Nanobody design against a Thermococcaceae FeoA family protein

The target was a FeoA family protein from Thermococcaceae, possibly one domain of it: MERLREALPLSKAREGILRIVHIAQEDVRTLRKLVSMGIMPGRRVEVLHRFPSYVIRVGNTTVALGEEVAGKIYVAAAKGEEET

The starting nanobody, numbered sequentially along the chain rather than by an antibody scheme, was: QVQLVESGGGSVQAGGSLRLSCAASGNTLSTRAVGWFRQAPGKEREGVAALFSALGSTYYADSVKGRFTVSLDNAKNTVYLQMNSLKPEDTALYYCAASRLWSYGNQLSPSQYDYWGQGTQVTVSA

Predicted complex (target, then binder):
């Protein structure tokens, strides 16, 4: 609904807990790798570090992402939608 | 940008089969949701079948389950809809569609899709 207007690339998100709303990855091998790690629309993600690479946590998995990959994962604030 | 061209429509008697094709250019379909939709005169466009090839996921409307099969040929960047046991109520203009982004939601909803073909007519006579 308002997801596109309120979503920003993971590469521009601040540290904290967010929700993945869209993925714009067009490389099949990269997309499948992300999915195998639980990175998909609707999932909660915690941004731990942003430099020199983006370190995120999804469930029990911690992943380091390069800027191009992180720039194709769109996130929005998780507050008010789901409690853990 | 993705351009989609459907083909394979035609007229068939009830109980018959048709295979629709949708050739895509511009970008690969393998990382997108791809769907088939149909619209009969005076009715709203409805989702028929969809797939997301990278995940191996397929979705079907209840009215076509067991009769229709959606598939993707990655090498030809072409999605197919195999329609078996056709009924007169399957008569419609059939559209191929692809999403720009992978988003959360109902993959049989037209609102999830950004690129549309011009449609191919399927007519099933009693």
């Amino acid at each position: 609904m308002e997801r596109l207007r309120e979503a920003l690339p993971l590469s521009k998100a601040r540290e904290g807990i967010l929700r993945i709303v869209h993925i714009a990855q067009e490389d099949v091998r990269t997309l499948r790798k992300l999915v195998s790690m639980g990175i998909m629309p609707g999932r909660r993600v915690e941004v731990l570090h942003r430099f020199p690479s983006y370190v995120i946590r999804v469930g029990n998995t911690t992943v380091a992402l390069g800027e191009e990959v992180a720039g194709k994962i769109y996130v929005a604030a998780a507050k008010g939608e789901e409690e853990t | 940008q993705v351009q989609l061209v459907e083909s394979g429509g035609g007229s068939v008697q009830a109980g018959g089969s048709l295979r629709l094709s949708c050739a895509a250019s511009g970008n690969t379909l393998s990382t997108r949701a791809v769907g088939w939709f149909r619209q009969a005169p005076g009715k709203e466009r409805e989702g028929v079948a969809a797939l997301f090839s990278a995940l191996g996921s397929t979705y079907y409307a209840d009215s076509v389950k067991g009769r229709f099969t959606v598939s993707l040929d990655n090498a030809k960047n072409t999605v197919y809809l195999q329609m078996n046991s056709l009924k007169p109520e399957d008569t419609a203009l059939y559209y191929c569609a692809a999403s720009r982004l992978w988003s959360y939601g109902n993959q049989l909803s037209p609102s999830q899709y950004d690129y549309w073909g011009q449609g191919t007519q399927v007519t099933v006579s009693a």

All structures and binding effects described here were computed rather than measured.

The first trial combined the binder swaps A54L in CDR2 and W102I in CDR3. A54 had rested against target L31, while W102 had touched target I23, L31, V35, M40 and P41 and made a backbone-to-backbone hydrogen bond with I23. The pair was predicted to make binding weaker. The variant could not be placed reliably on the target. Isoleucine probably covered less of this hydrophobic patch than tryptophan, though either swap could have been responsible.

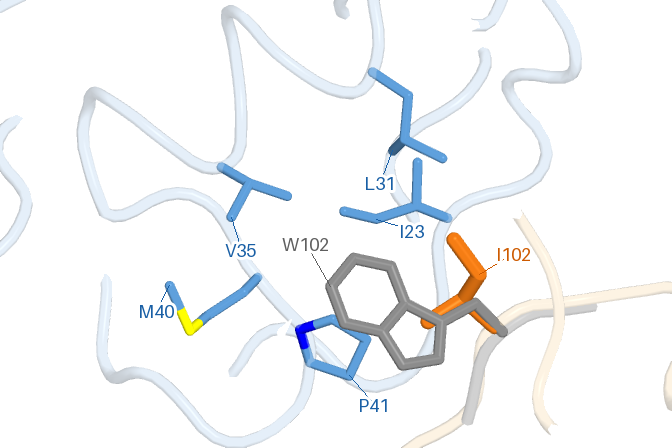
W102I beside target I23, L31, V35, M40 and P41, with the old side chain gray, the new one orange and target residues blue. Here and below, any dashes link polar atoms that lie close in one sampled model; the text goes by what most predictions agree on, which may be fewer bonds.

Trial 2 made L101F and Y104L in CDR3, where L101 had lain against target H22 and A24, and Y104 against target P41 and G42. Predicted engagement with the target fell. No dependable binding pose emerged, and the effects of adding one ring and removing another could not be separated.

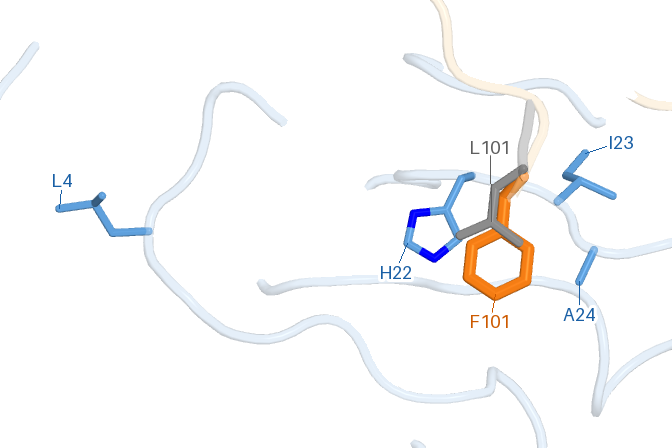
L101F with target L4, H22, I23 and A24.

Trial 3 paired F52L in CDR2 with S103Q in CDR3. F52 had touched target L31, and S103 had hydrogen-bonded to target H22. With both swaps, binding was expected to decrease. The position of the binder became uncertain, leaving no contacts to show which swap mattered.

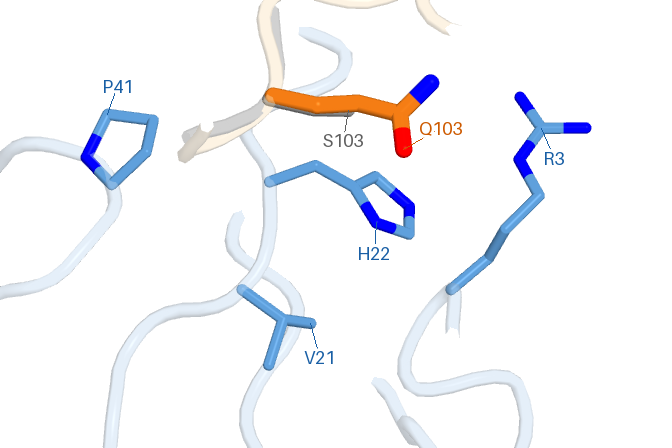
S103Q with target R3, V21, H22 and P41.

Trial 4 put S103P alone at the serine that bonded to target H22. On this prediction, the swap weakened binding. The model settled on no trustworthy pose. Proline lacks a hydroxyl and restricts the backbone, which may have distorted CDR3 right beside W102.

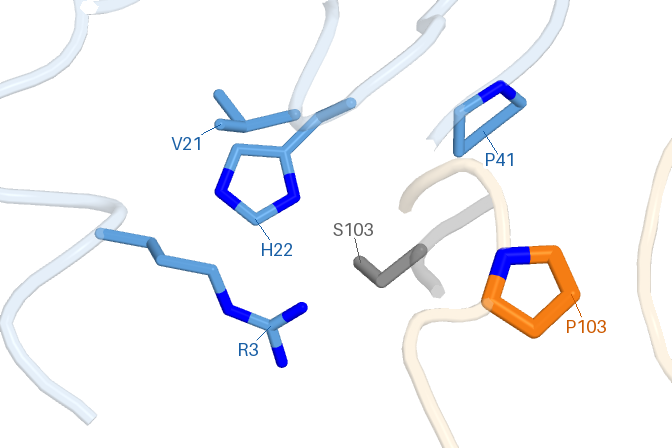
S103P laid onto the earlier design's pose, with target R3, V21, H22 and P41.

Trial 5 made S30Y in CDR1, where the serine had only grazed target V28. The computed effect was poorer engagement than in the best design so far. The complex could not be modelled with confidence, so it was only a guess that this edge of the interface lacked room for a ring.

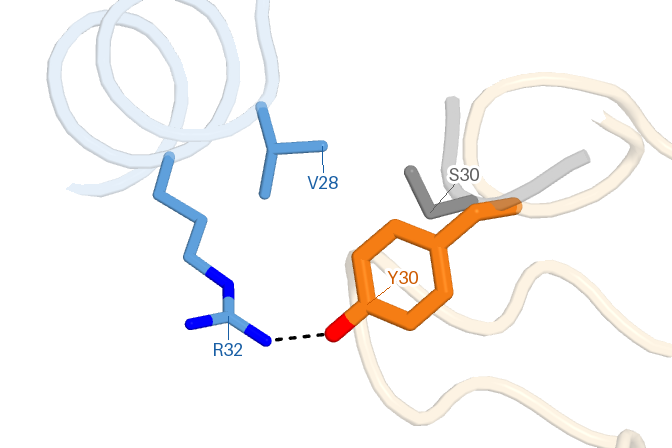
S30Y with target V28 and R32.

Trial 6 returned to the binder's hydrogen bond with target H22 through S103W. Binding was expected to drop with this variant. Again there was no reliable pose. Taken with the proline and glutamine variants, this suggested that the position suited a small residue that left the backbone unconstrained.

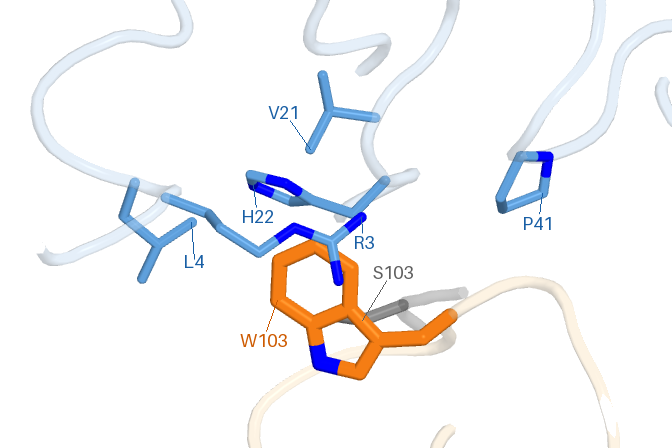
S103W with target R3, L4, V21, H22 and P41.

Trial 7 made L101Y, replacing the leucine that lay against target H22 and A24. The prediction was for stronger binding, and the variant became the best design so far. Y101 kept both neighbours, although binder S103 lost its hydrogen bond to H22. A flat ring with a polar tip may have suited the histidine better than leucine did. The earlier phenylalanine had come with a second swap, so it did not show whether the hydroxyl mattered.

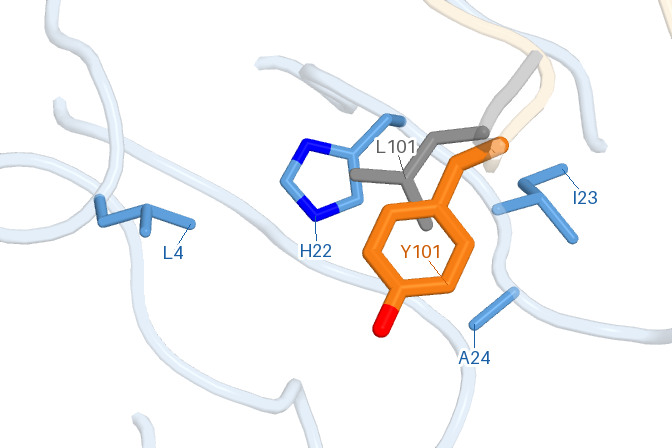
L101Y with target L4, H22, I23 and A24.

Trial 8 made T31P in CDR1, where the threonine had touched target E26, V28 and L31. Modelled engagement was reduced relative to the best design so far. The variant found no convincing placement. Proline may have bent the loop away from a shape that fitted those residues.

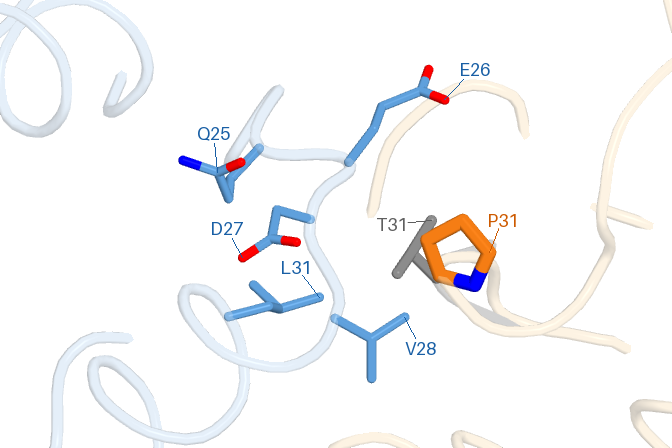
T31P with target Q25, E26, D27, V28 and L31.

Trial 9 made A33P, also in CDR1, at an alanine with no lasting target contact. Binding was expected to increase greatly, and the swap was carried forward alongside L101Y. P33 also stayed clear of the target, but binder A54 gained a contact with target V28. That small change hardly explained so large a gain. Proline may have acted indirectly, holding CDR1 in a favorable shape.

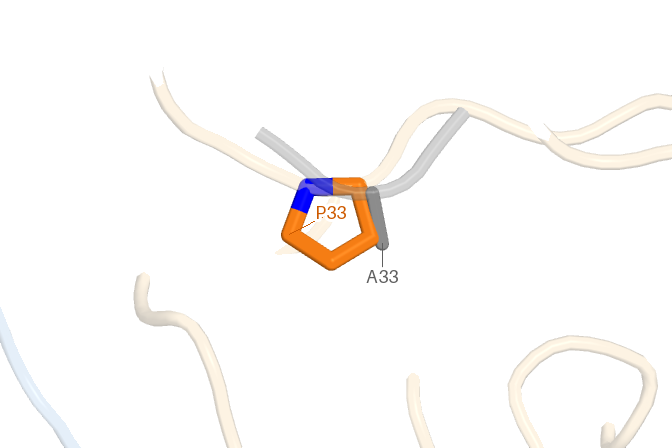
A33P, with no target residue close enough to draw.

Trial 10 combined T31I and Y104R. In the best design so far, T31 touched target E26 and V28, while Y104 lay on target P41 and G42 and made a backbone-to-backbone hydrogen bond with target V21. The pair was predicted to make binding much weaker. I31 kept only E26. R104 still touched P41 and G42, but lost the V21 bond and came close to the positive charge of target R19. Repulsion and poorer CDR1 packing could both have contributed.

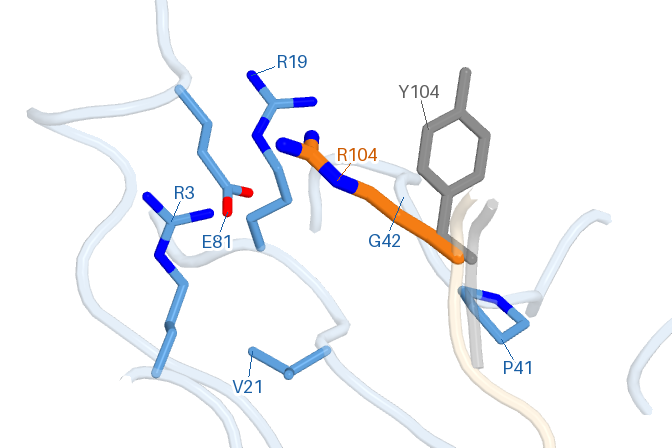
Y104R with target R3, R19, V21, P41, G42 and E81.

Trial 11 made W102Y at the tryptophan spanning target I23, L31, V35, M40 and P41. The predicted effect on engagement was a decline. Y102 kept the backbone bond to I23 and still touched I23, M40 and P41, but no longer reached L31 or V35. Binder T31 gained a hydrogen bond to target E26, while binder Y104 lost its bond to target V21. The smaller ring apparently could not stretch to the helical side of the patch.

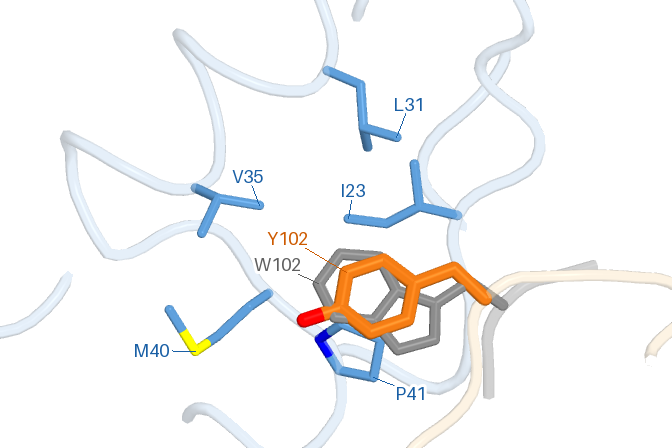
W102Y with target I23, L31, V35, M40 and P41.

Trial 12 made Y104I, replacing the ring over target P41 and G42 at the residue whose backbone bonded to target V21. Binding was expected to decrease from that of the best design so far. I104 kept the contacts with P41 and G42 but not the hydrogen bond. A branched side chain may have sat less well than a flat ring on this proline and glycine surface, shifting the backbone.

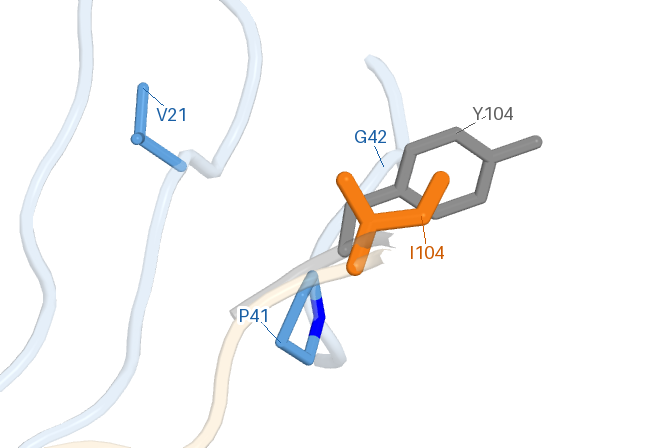
Y104I with target V21, P41 and G42.

Trial 13 made T28S at a CDR1 threonine that had no persistent contact with the target. On this prediction, binding was about the same, and the swap was not kept. S28 likewise stayed off the target, which probably made the missing methyl group unimportant. Binder Y104 lost its bond to target V21 here too, so that loss alone was unlikely to explain the earlier declines.

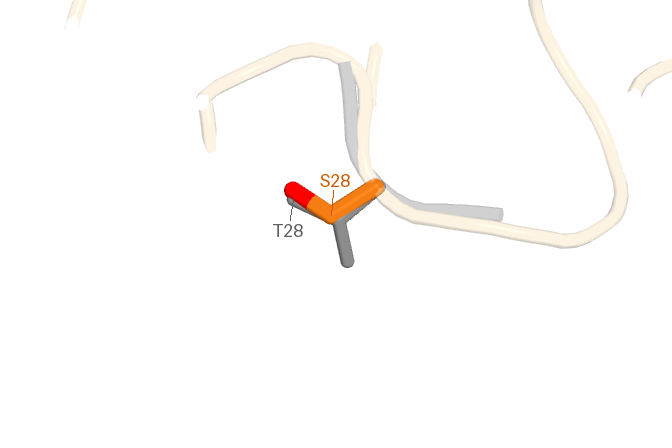
T28S, with no target residue near enough to show.

Trial 14 combined F52I in CDR2 with Q107K in CDR3. F52 had touched target L31, and Q107 had made no regular target contact. Computed engagement improved, and both swaps joined the best design so far. Neither I52 nor K107 held a steady contact, so the contacts did not explain the gain and neither swap could take the credit. The F52 contact with L31 appeared dispensable in this combination.

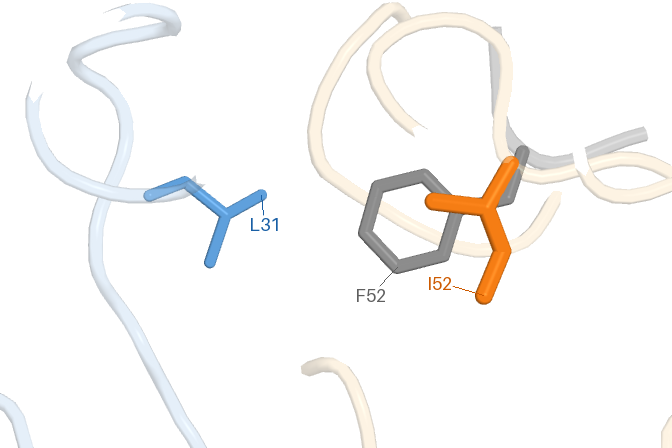
F52I with target L31.

Trial 15 made T31N at the threonine resting against target E26, V28 and L31. With this variant, binding was expected to fall. N31 traded that packing for a hydrogen bond to the backbone of target Q25, and binder R32 lost its salt bridge to E26. The new bond seemingly did not repay those losses. Alongside proline and isoleucine, the result suggested that threonine's compact, partly polar shape fitted this spot particularly well.

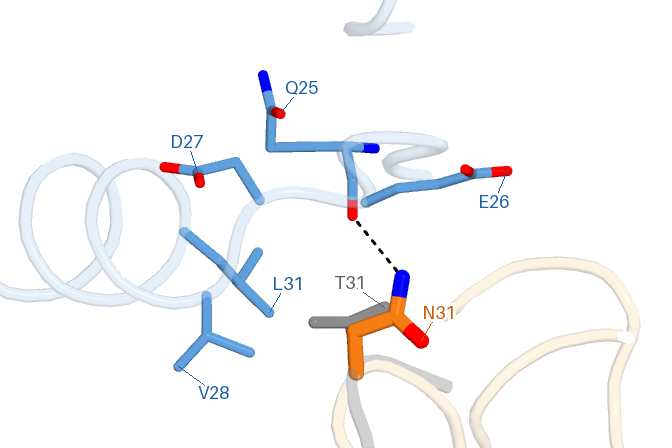
T31N with target Q25, E26, D27, V28 and L31.

Trial 16 made R32D in the binder's CDR1, where the arginine had formed a salt bridge with target E26. The swap was predicted to weaken binding greatly. D32 made no lasting contact, although binder Y101 picked up target Y74. The likely cause was the replacement of an attractive charge pair with a short acidic side chain that E26 would repel.

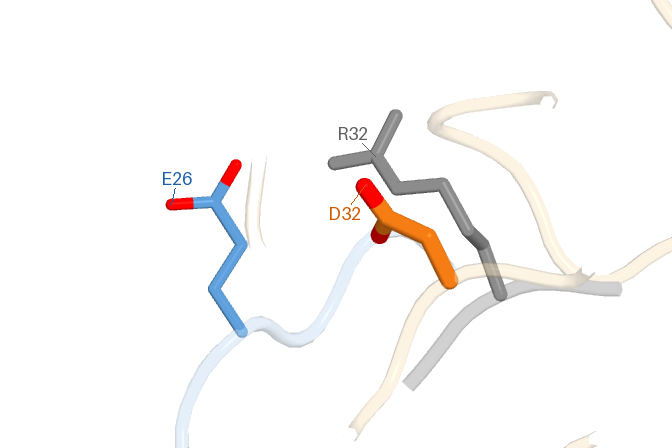
Binder R32D with target E26.

Trial 17 made Y104W at the tyrosine that covered target P41 and G42 and bonded through its backbone to target V21. Predicted engagement was comparable to that of the best design so far, and tyrosine was retained. W104 preserved all those interactions and also touched target R19. A flat ring seemed to be what the position needed, with little gained from a larger one.

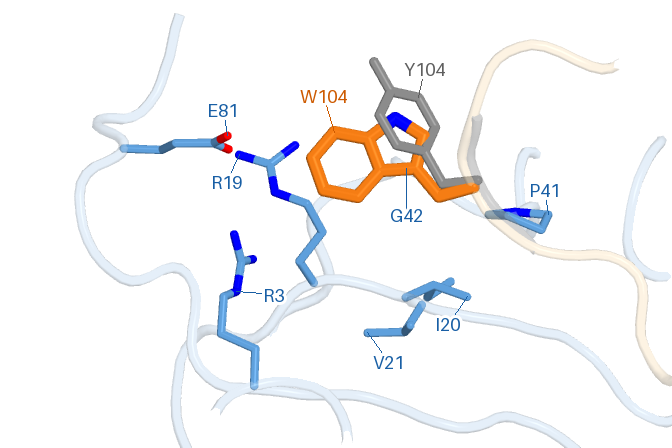
Y104W with target R3, R19, I20, V21, P41, G42 and E81.

Trial 18 made W102M at the residue in contact with target I23, L31, V35, M40 and P41. Binding was expected to decrease sharply. M102 kept the backbone bond to I23, but its packing shrank to L31 and P41. Binder L55 also lost its contact with target L31, and binder Y104 its bond to target V21. Methionine was hydrophobic but probably too narrow and flexible to replace the broad tryptophan ring.

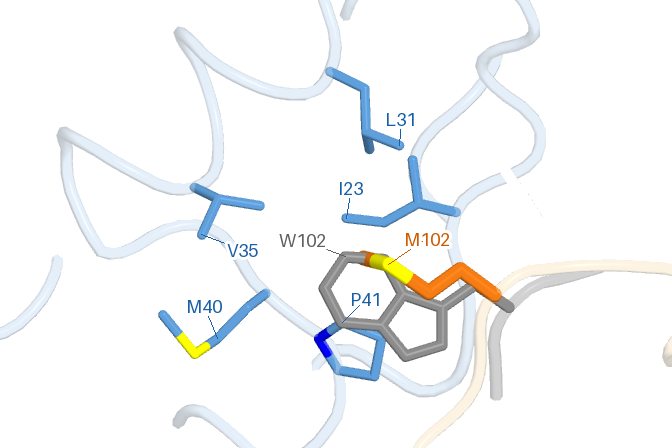
W102M with target I23, L31, V35, M40 and P41.

The best design overall came from trial 14 and carried A33P, F52I, L101Y and Q107K. It was predicted to bind far better than the start, with a confidently modelled interface. Its sequence was: QVQLVESGGGSVQAGGSLRLSCAASGNTLSTRPVGWFRQAPGKEREGVAALISALGSTYYADSVKGRFTVSLDNAKNTVYLQMNSLKPEDTALYYCAASRYWSYGNKLSPSQYDYWGQGTQVTVSA

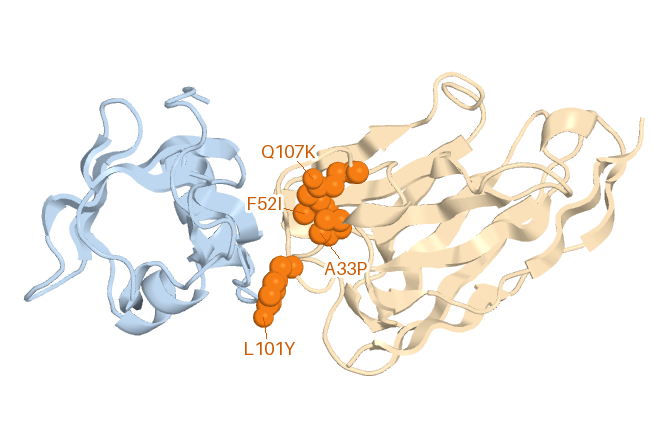
The final complex, with the target pale blue, the binder pale orange and the side chains that differ from the start as orange spheres.

The predictions favored a binder built around W102, whose broad ring covered target I23, L31, V35, M40 and P41 while its backbone paired with I23. Around it they favored tyrosine at binder position 101 against target H22 and A24, a small serine at 103 bonding to H22, and tyrosine or tryptophan at 104 over target P41 and G42. In CDR1 they favored T31 against target E26, V28 and L31, a positive R32 opposite E26, and the non-contacting P33. In the final model, binder A54 touched target V28 and bonded through its backbone to target R32, while binder L55 lay against target L31, R32 and V35. I52 and K107 were supported only as a pair.

The predictions argued against smaller side chains at binder position 102, non-aromatic ones at 104, bulk at 30 or 103, proline at 31 or 103, and asparagine at 31. They also disfavored a negative charge facing target E26 and, less certainly, a positive one near target R19.